# Side-chain replacements in a nanobody against an AAA+ lid domain-containing protein

The target was the AAA ATPase AAA+ lid domain-containing protein from Euteleostomi: MGQREQILKLILENESVDHSVNLVDVSRETDGFSGSDLREMCRDAALLCVRDFVHAQNDSPTEDFIRPIHQSDLQKAVGKMKKSKMAGGHGGLLHAALD

The starting nanobody, numbered sequentially like the target, was: QVQLVESGGGVVQPGRSLRLSCAASGSISSIYRMGWYRQAPGKQRELVASINTGTGRTNYADSVKGRFTISRDNSKNTMYLQMNSLKPEDTAVYYCYAQAIIFLGIFRAKAKLYWGQGTQVTVSS

Modelled complex:
């Protein structure tokens, strides 16, 4: 539990993260997650920020920074990872790819 | 790095058509939007048309709607601007642009903007 919190802090150390993010809560919700699971989860959360930026309607070509990761991004990524793990290994992976 | 090369500009009479091309090379997989700006002498640069490379959604300036069409070919490395019913007020240097996502760390990202050198379009009698 505390170990997962420390892993999350290390993964996100150099990333743009909103100050309201509570990694204790995230670690509590990720029981049984490996370090690689936590890295993939954080990657998925960061990609939501990129997706939001890319899909935003904006006519003007500007150079902007992508918004920081928020708690909701991490919560969605936790949910996605839990869903993948409960789908059960290899058979579920094939059906998820049809998404 | 993304490189953009425009072609297809020229001198034409009013009512005629031109097709501009913009070839992209380099790190093109991170491009999420491409488009055209134009700048007439003494005027500010203005958006003409854009296309989202993922969704295919297009956007046009009001002054060109119904006359200009932006598209990409099936290779997705070249963007086109078909310009029909050209008017003297369309006279400008036309610039291709691309917006791409670049990563500054493992996950941290920003948008970067690339411009072509421009191609002259002149519509006159």
């Amino acid at each position: 539990m505390g170990q997962r919190e420390q892993i999350l802090k290390l993964i996100l150390e150099n990333e743009s993260v909103d100050h309201s993010v509570n990694l204790v809560d995230v670690s509590r919700e990720t029981d049984g997650f490996s370090g690689s699971d936590l890295r993939e989860m954080c990657r998925d959360a960061a990609l939501l920020c990129v997706r939001d930026f890319v899909h935003a309607q904006n006519d003007s070509p500007t150079e902007d920074f992508i918004r920081p990761i928020h708690q909701s991004d991490l919560q969605k990524a936790v949910g996605k990872m839990k869903k993948s793990k409960m789908a059960g290994g290899h058979g579920g992976l094939l059906h998820a790819a049809l998404d | 790095q993304v490189q953009l090369v425009e072609s297809g500009g020229g001198v034409v009479q009013p009512g005629r058509s031109l097709r501009l091309s913009c070839a992209a090379s380099g790190s093109i997989s991170s491009i999420y939007r491409m488009g055209w700006y134009r700048q007439a002498p003494g005027k500010q640069r203005e958006l003409v048309a854009s296309i989202n490379t993922g969704t295919g959604r297009t956007n046009y300036a009001d002054s060109v709607k119904g006359r200009f069409t932006i598209s990409r070919d099936n290779s997705k490395n070249t963007m086109y601007l078909q310009m029909n019913s050209l008017k003297p007020e369309d006279t400008a240097v036309y610039y291709c642009y691309a917006q791409a996502i670049i990563f500054l760390g493992i996950f941290r990202a920003k948008a970067k903007l690339y411009w072509g050198q421009g191609t002259q379009v002149t519509v006159s009698s």

All structures were computed, and every statement about binding rests on a prediction of interface quality rather than a measurement.

## L113->V

The replacement L113->V, in the binder's CDR3, was predicted to boost binding. Like leucine, valine lay against target P61 and E63 and hydrogen-bonded to the E63 backbone, but it also touched T62. The shorter side chain may have fitted this loop more closely. It was kept, although binder Q99 lost its hydrogen bond to the target T62 backbone.

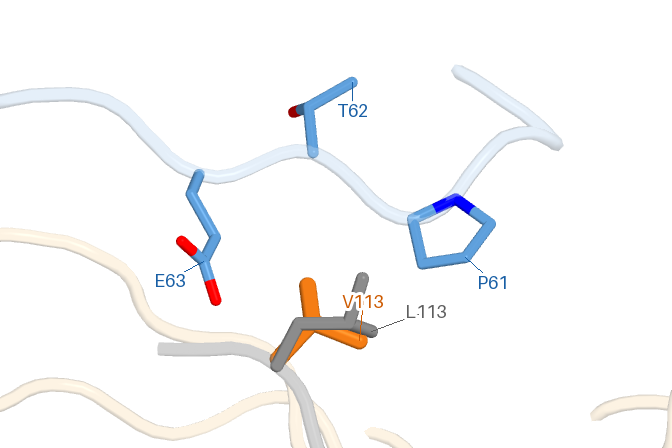
L113->V beside target P61, T62 and E63, with the old side chain gray, the new one orange and target residues blue. Only one of the repeated predictions is pictured each time, with dashes for its possible hydrogen bonds; the text counts only contacts that most of the models share.

## Y32->F + R108->T

Combining Y32->F in CDR1 with R108->T in CDR3 gave a better predicted binder. Phenylalanine met target F53 and V54, whereas tyrosine had reached only V54. Threonine preserved its main-chain hydrogen bond to target E15 and added bonds to E15 and the S16 backbone. Either change could have explained the gain, and both were carried forward.

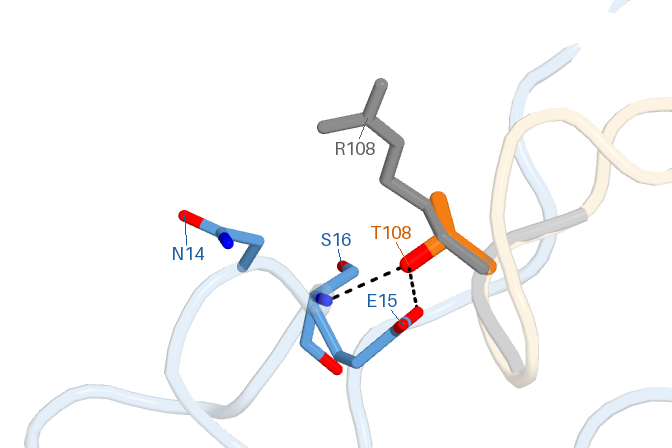
R108->T with target N14, E15 and S16.

## L104->G

L104->G, in CDR3, was expected to reduce affinity sharply. Leucine had rested against target F65; with glycine, the complex could not be modelled reliably. Lost hydrophobic contact or a more flexible loop may have been responsible. Leucine stayed.

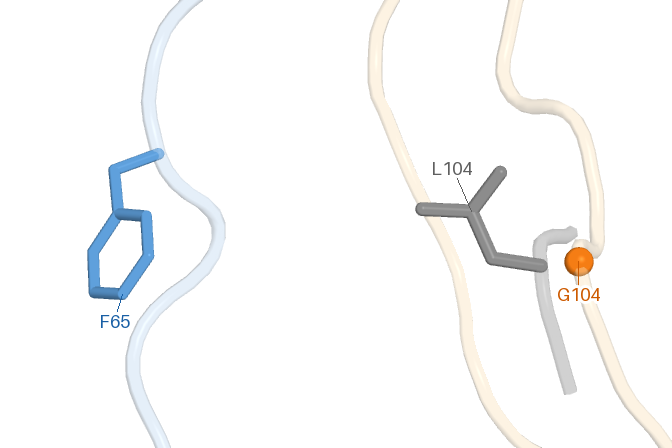
L104->G near target F65.

## T108->H

The T108->H variant was a poorer predicted binder than the best design so far. Histidine kept the main-chain bond to target E15 and reached F65, but lacked threonine's additional hydrogen bonds to E15 and S16. The new contact apparently did not compensate, and threonine was retained.

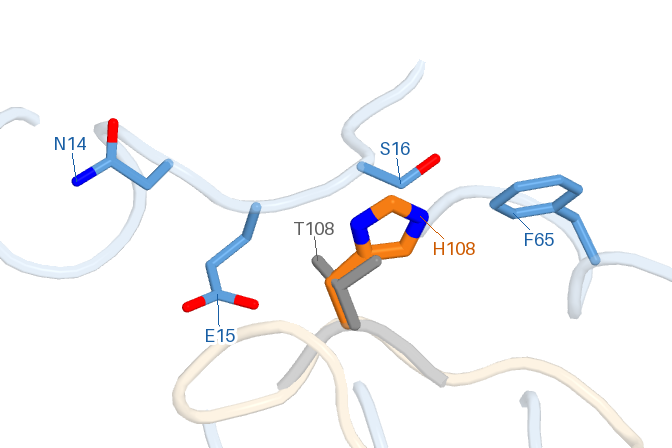
T108->H among target N14, E15, S16 and F65.

## F32->Y + F107->W

Together, F32->Y and the CDR3 replacement F107->W were predicted to be very harmful. Tyrosine gave up contact with target F53. Phenylalanine at binder position 107 had nestled among target I11, E15, C42, R43 and A46, and tryptophan no longer touched I11, perhaps because its larger ring sat differently. The two effects could not be separated, and neither replacement was kept.

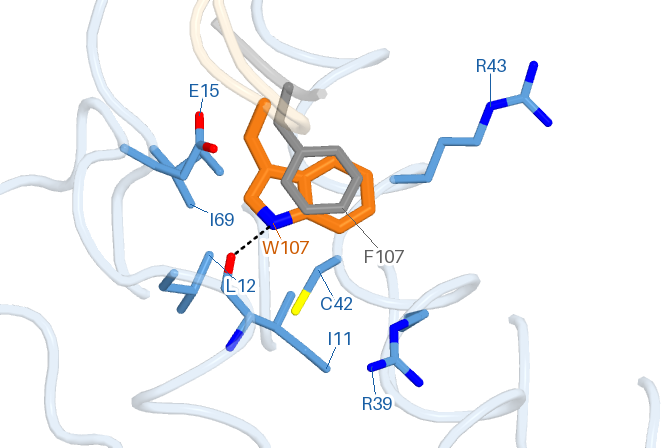
F107->W amid target I11, L12, E15, R39, C42, R43 and I69.

## A111->G

A111->G, in CDR3, was expected to hurt. Glycine maintained the backbone pairing with target D64 but had no methyl group to set against F53. Binder Q99 also lost its bond to target T62. New contacts elsewhere, including a salt bridge from binder K112 to target E63, seemed not to make up the difference, so alanine remained.

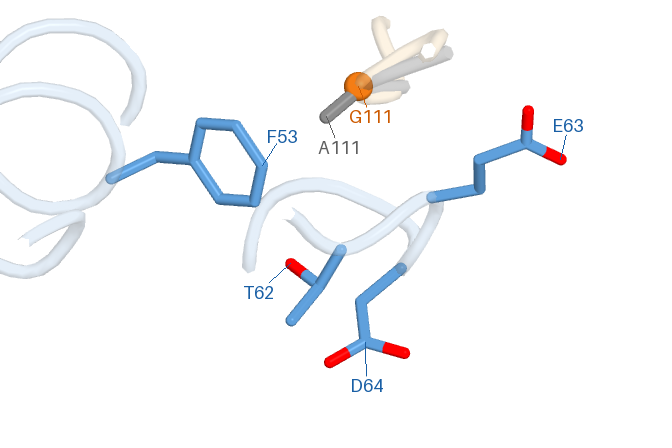
A111->G alongside target F53, T62, E63 and D64.

## F107->K

F107->K was predicted to diminish binding greatly and was discarded. No dependable bound arrangement emerged. A flexible, charged lysine was probably a poor substitute for a ring lying against target I11, C42 and A46, particularly with the positive R43 nearby.

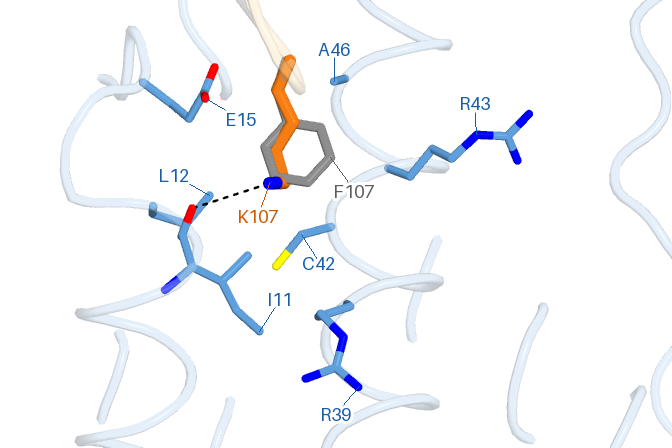
F107->K with target I11, L12, E15, R39, C42, R43 and A46.

## L104->T + A109->G

The CDR3 pair L104->T + A109->G was expected to reduce affinity. Threonine lost leucine's contact with target F65 and found no consistent partner. Glycine still paired with the target I66 backbone but lost alanine's packing against that residue, while binder I101 slipped from target V50 and V54. Thinner hydrophobic coverage plausibly explained the result, and both replacements were dropped.

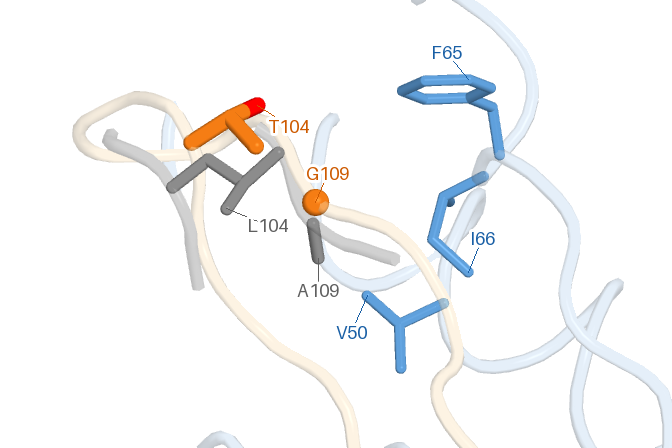
L104->T + A109->G near target V50, F65 and I66.

## Q99->N

In CDR3, Q99->N was expected to enhance affinity. Asparagine retained glutamine's contact with target P61 and its hydrogen bond to the T62 backbone, and also nestled against T62. Binder R33 gained bonds to the backbone of target N58 and S60, suggesting that the shorter amide let this loop settle closer. The variant became the best design so far.

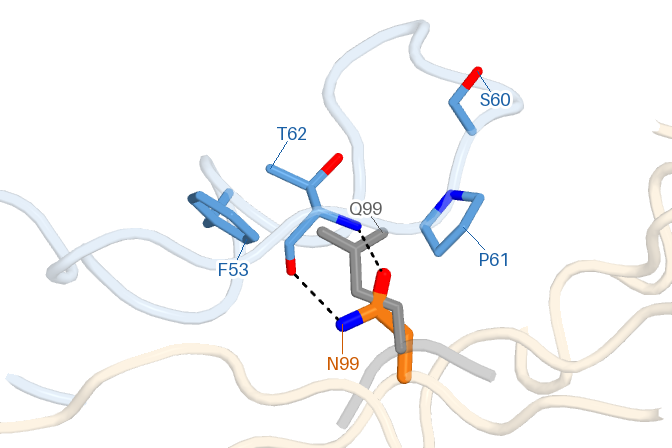
Q99->N beside target F53, S60, P61 and T62.

## I106->P

I106->P, also in CDR3, was predicted to be helpful and was adopted. Isoleucine had formed a main-chain hydrogen bond to target E15, whereas proline only grazed that residue. The contacts did not explain the gain, although proline may have stiffened the loop in a suitable shape.

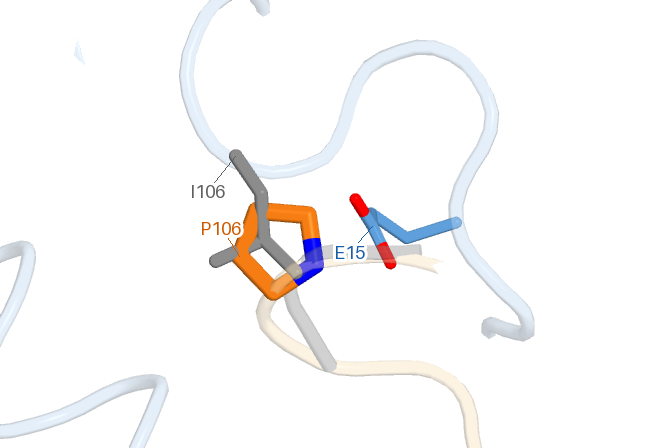
I106->P next to target E15.

## R33->Q + A111->G

Pairing R33->Q in CDR1 with A111->G produced a poorer predicted binder. Glutamine kept the bond to the target N58 backbone but exchanged the S60 bond for one to D59. Glycine again lost target F53, and binder L104 parted from target F65. Since A111->G alone had been unfavorable, glutamine's contribution remained uncertain. Neither was retained.

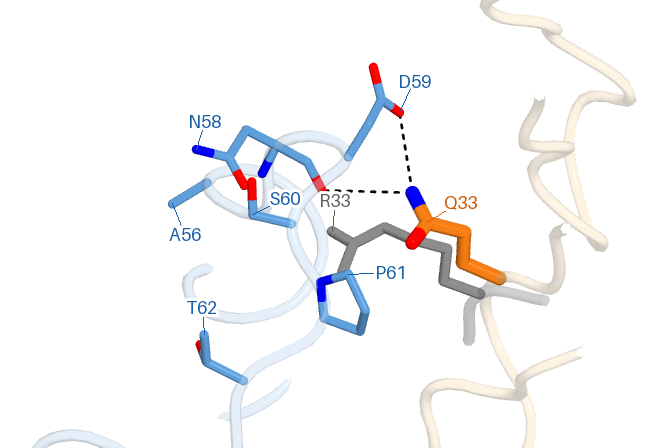
R33->Q with target A56, N58, D59, S60, P61 and T62.

## S50->L + N59->E

The CDR2 replacements S50->L + N59->E were predicted to be harmless, with no clear benefit. Leucine pressed against target D59, which serine had scarcely reached. Glutamate replaced a hydrogen bond to that aspartate with a nearby like charge, while binder R57 formed a salt bridge to it. These effects may have cancelled, and the best design so far stood.

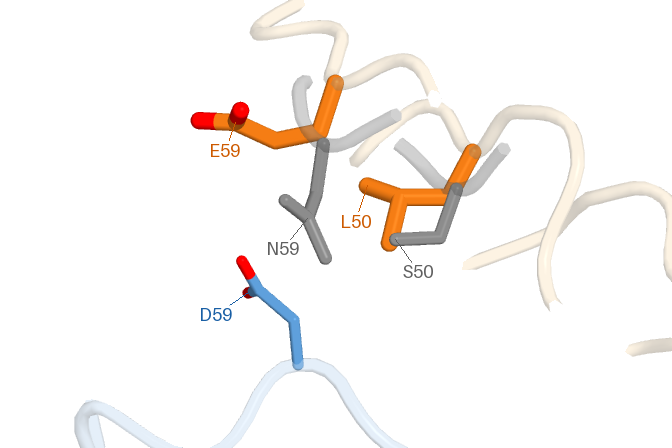
S50->L + N59->E around target D59.

## F32->T + R57->K

F32->T, joined by R57->K in CDR2, was expected to hurt. Threonine kept target V54 and hydrogen-bonded to Q57 but lost F53. Arginine had only brushed target Q57, and lysine made no lasting contact. Losing the aromatic ring seemed the likelier cause, though it was not tested alone. The pair was set aside.

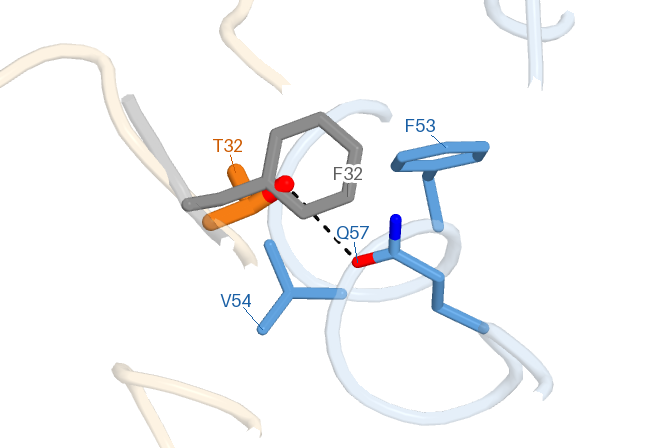
F32->T beside target F53, V54 and Q57.

## N99->V + V113->I

The variant N99->V + V113->I was a far poorer predicted binder. Valine at position 99 could not supply asparagine's hydrogen bond to the target T62 backbone and hardly reached P61. Isoleucine kept target P61 and E63 but, like leucine earlier, missed T62. Both changes appeared to loosen the hold on the same loop, and neither was carried forward.

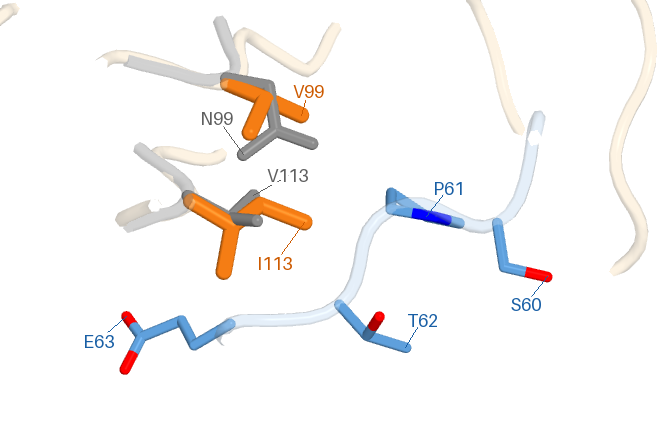
N99->V + V113->I along target S60, P61, T62 and E63.

## T108->I

T108->I was expected to reduce affinity substantially. Isoleucine touched target E15 and F65 but lost all the hydrogen bonds at this position, including the main-chain one that histidine had preserved. Because both threonine and isoleucine are β-branched, the result pointed to the value of threonine's hydroxyl. Threonine stayed.

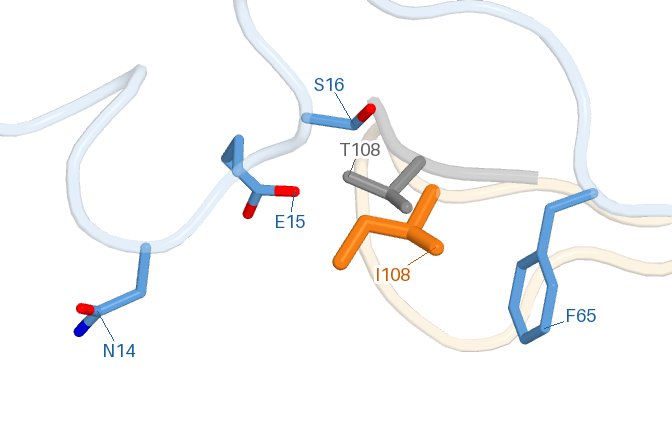
T108->I among target N14, E15, S16 and F65.

## K110->F

K110->F, in CDR3, was expected neither to help nor to hurt. Lysine had lain against target F65, and phenylalanine extended that contact to E63 and D64, while binder F107 lost target A46. A ring perhaps had little to gain beside these acidic residues, and lysine was retained.

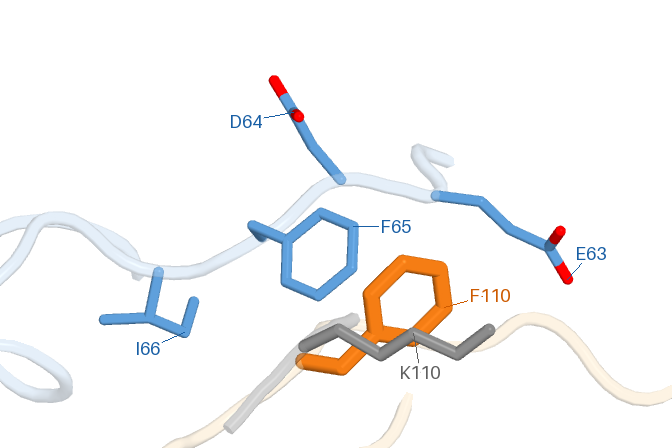
K110->F with target E63, D64, F65 and I66.

## V113->Y

V113->Y was predicted to be strongly harmful and was rejected. Tyrosine still touched target P61, T62 and E63, but the hydrogen bond to the E63 backbone disappeared. So did the bonds from binder R33 and N99 to target S60 and T62, suggesting that the bulky ring displaced the loop.

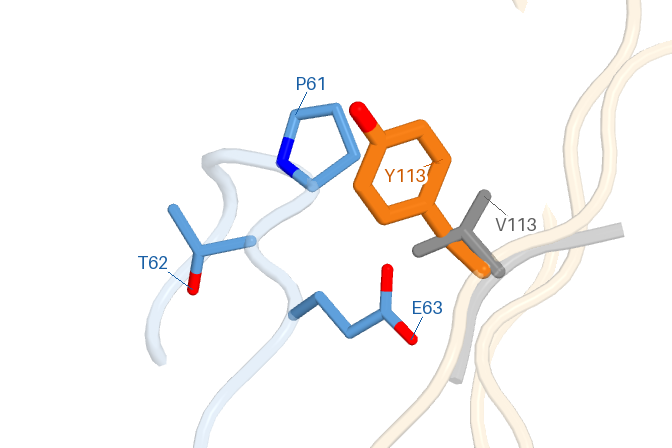
V113->Y against target P61, T62 and E63.

## N99->K

N99->K was predicted to diminish binding markedly. Lysine formed a salt bridge with target D64 and a hydrogen bond to the S60 backbone, but abandoned asparagine's contacts with P61 and T62. Binder Y97 also lost target P61. Close fit seemed to matter more here than charge pairing, and asparagine remained.

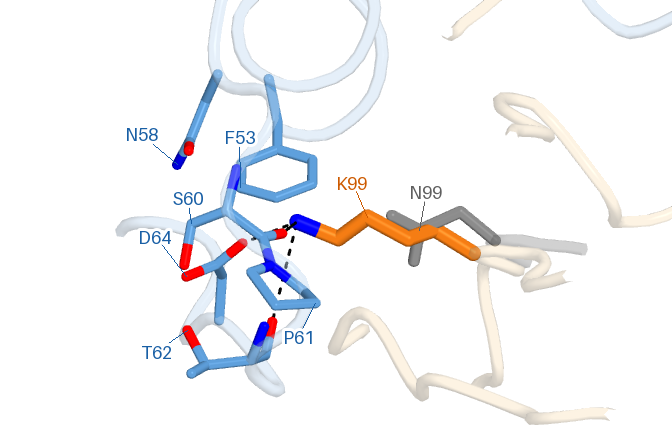
N99->K amid target F53, N58, S60, P61, T62 and D64.

## What the predictions favored

The best design overall carried Y32->F + Q99->N + I106->P + R108->T + L113->V. It was a far better predicted binder than the starting nanobody, with a confidently modelled interface.

Its sequence was: QVQLVESGGGVVQPGRSLRLSCAASGSISSIFRMGWYRQAPGKQRELVASINTGTGRTNYADSVKGRFTISRDNSKNTMYLQMNSLKPEDTAVYYCYANAIIFLGPFTAKAKVYWGQGTQVTVSS

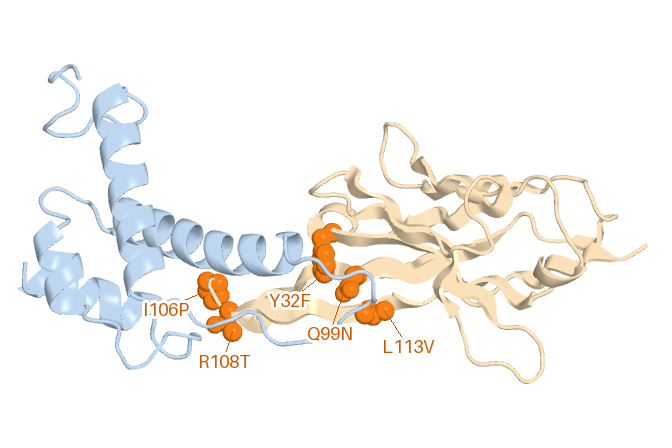
The final complex, with the target pale blue, the binder pale orange and side chains differing from the start shown as orange spheres.

Along the target loop from N58 to I66, the predictions favored compact side chains and hydrogen bonds to the backbone. Binder N99 and V113 fitted against target P61 and T62, with R33 bonding to the preceding stretch of loop. Binder A109 and A111 paired with the backbone of target I66 and D64 while supplying small hydrophobic contacts.

Elsewhere, the preferred design placed binder F107 among target I11, C42, R43 and A46, F32 against target F53 and V54, and L104 against target F65. Beside target E15 and S16, the predictions favored the small hydroxyl side chain of binder T108, with proline at position 106. Position 110 accepted either lysine or phenylalanine.

The predictions argued against lysine at binder positions 99 and 107, a bulky ring at 113, glycine at 104 or 111, and histidine or isoleucine at 108. Added salt bridges or wider contact did not by themselves yield a better predicted binder.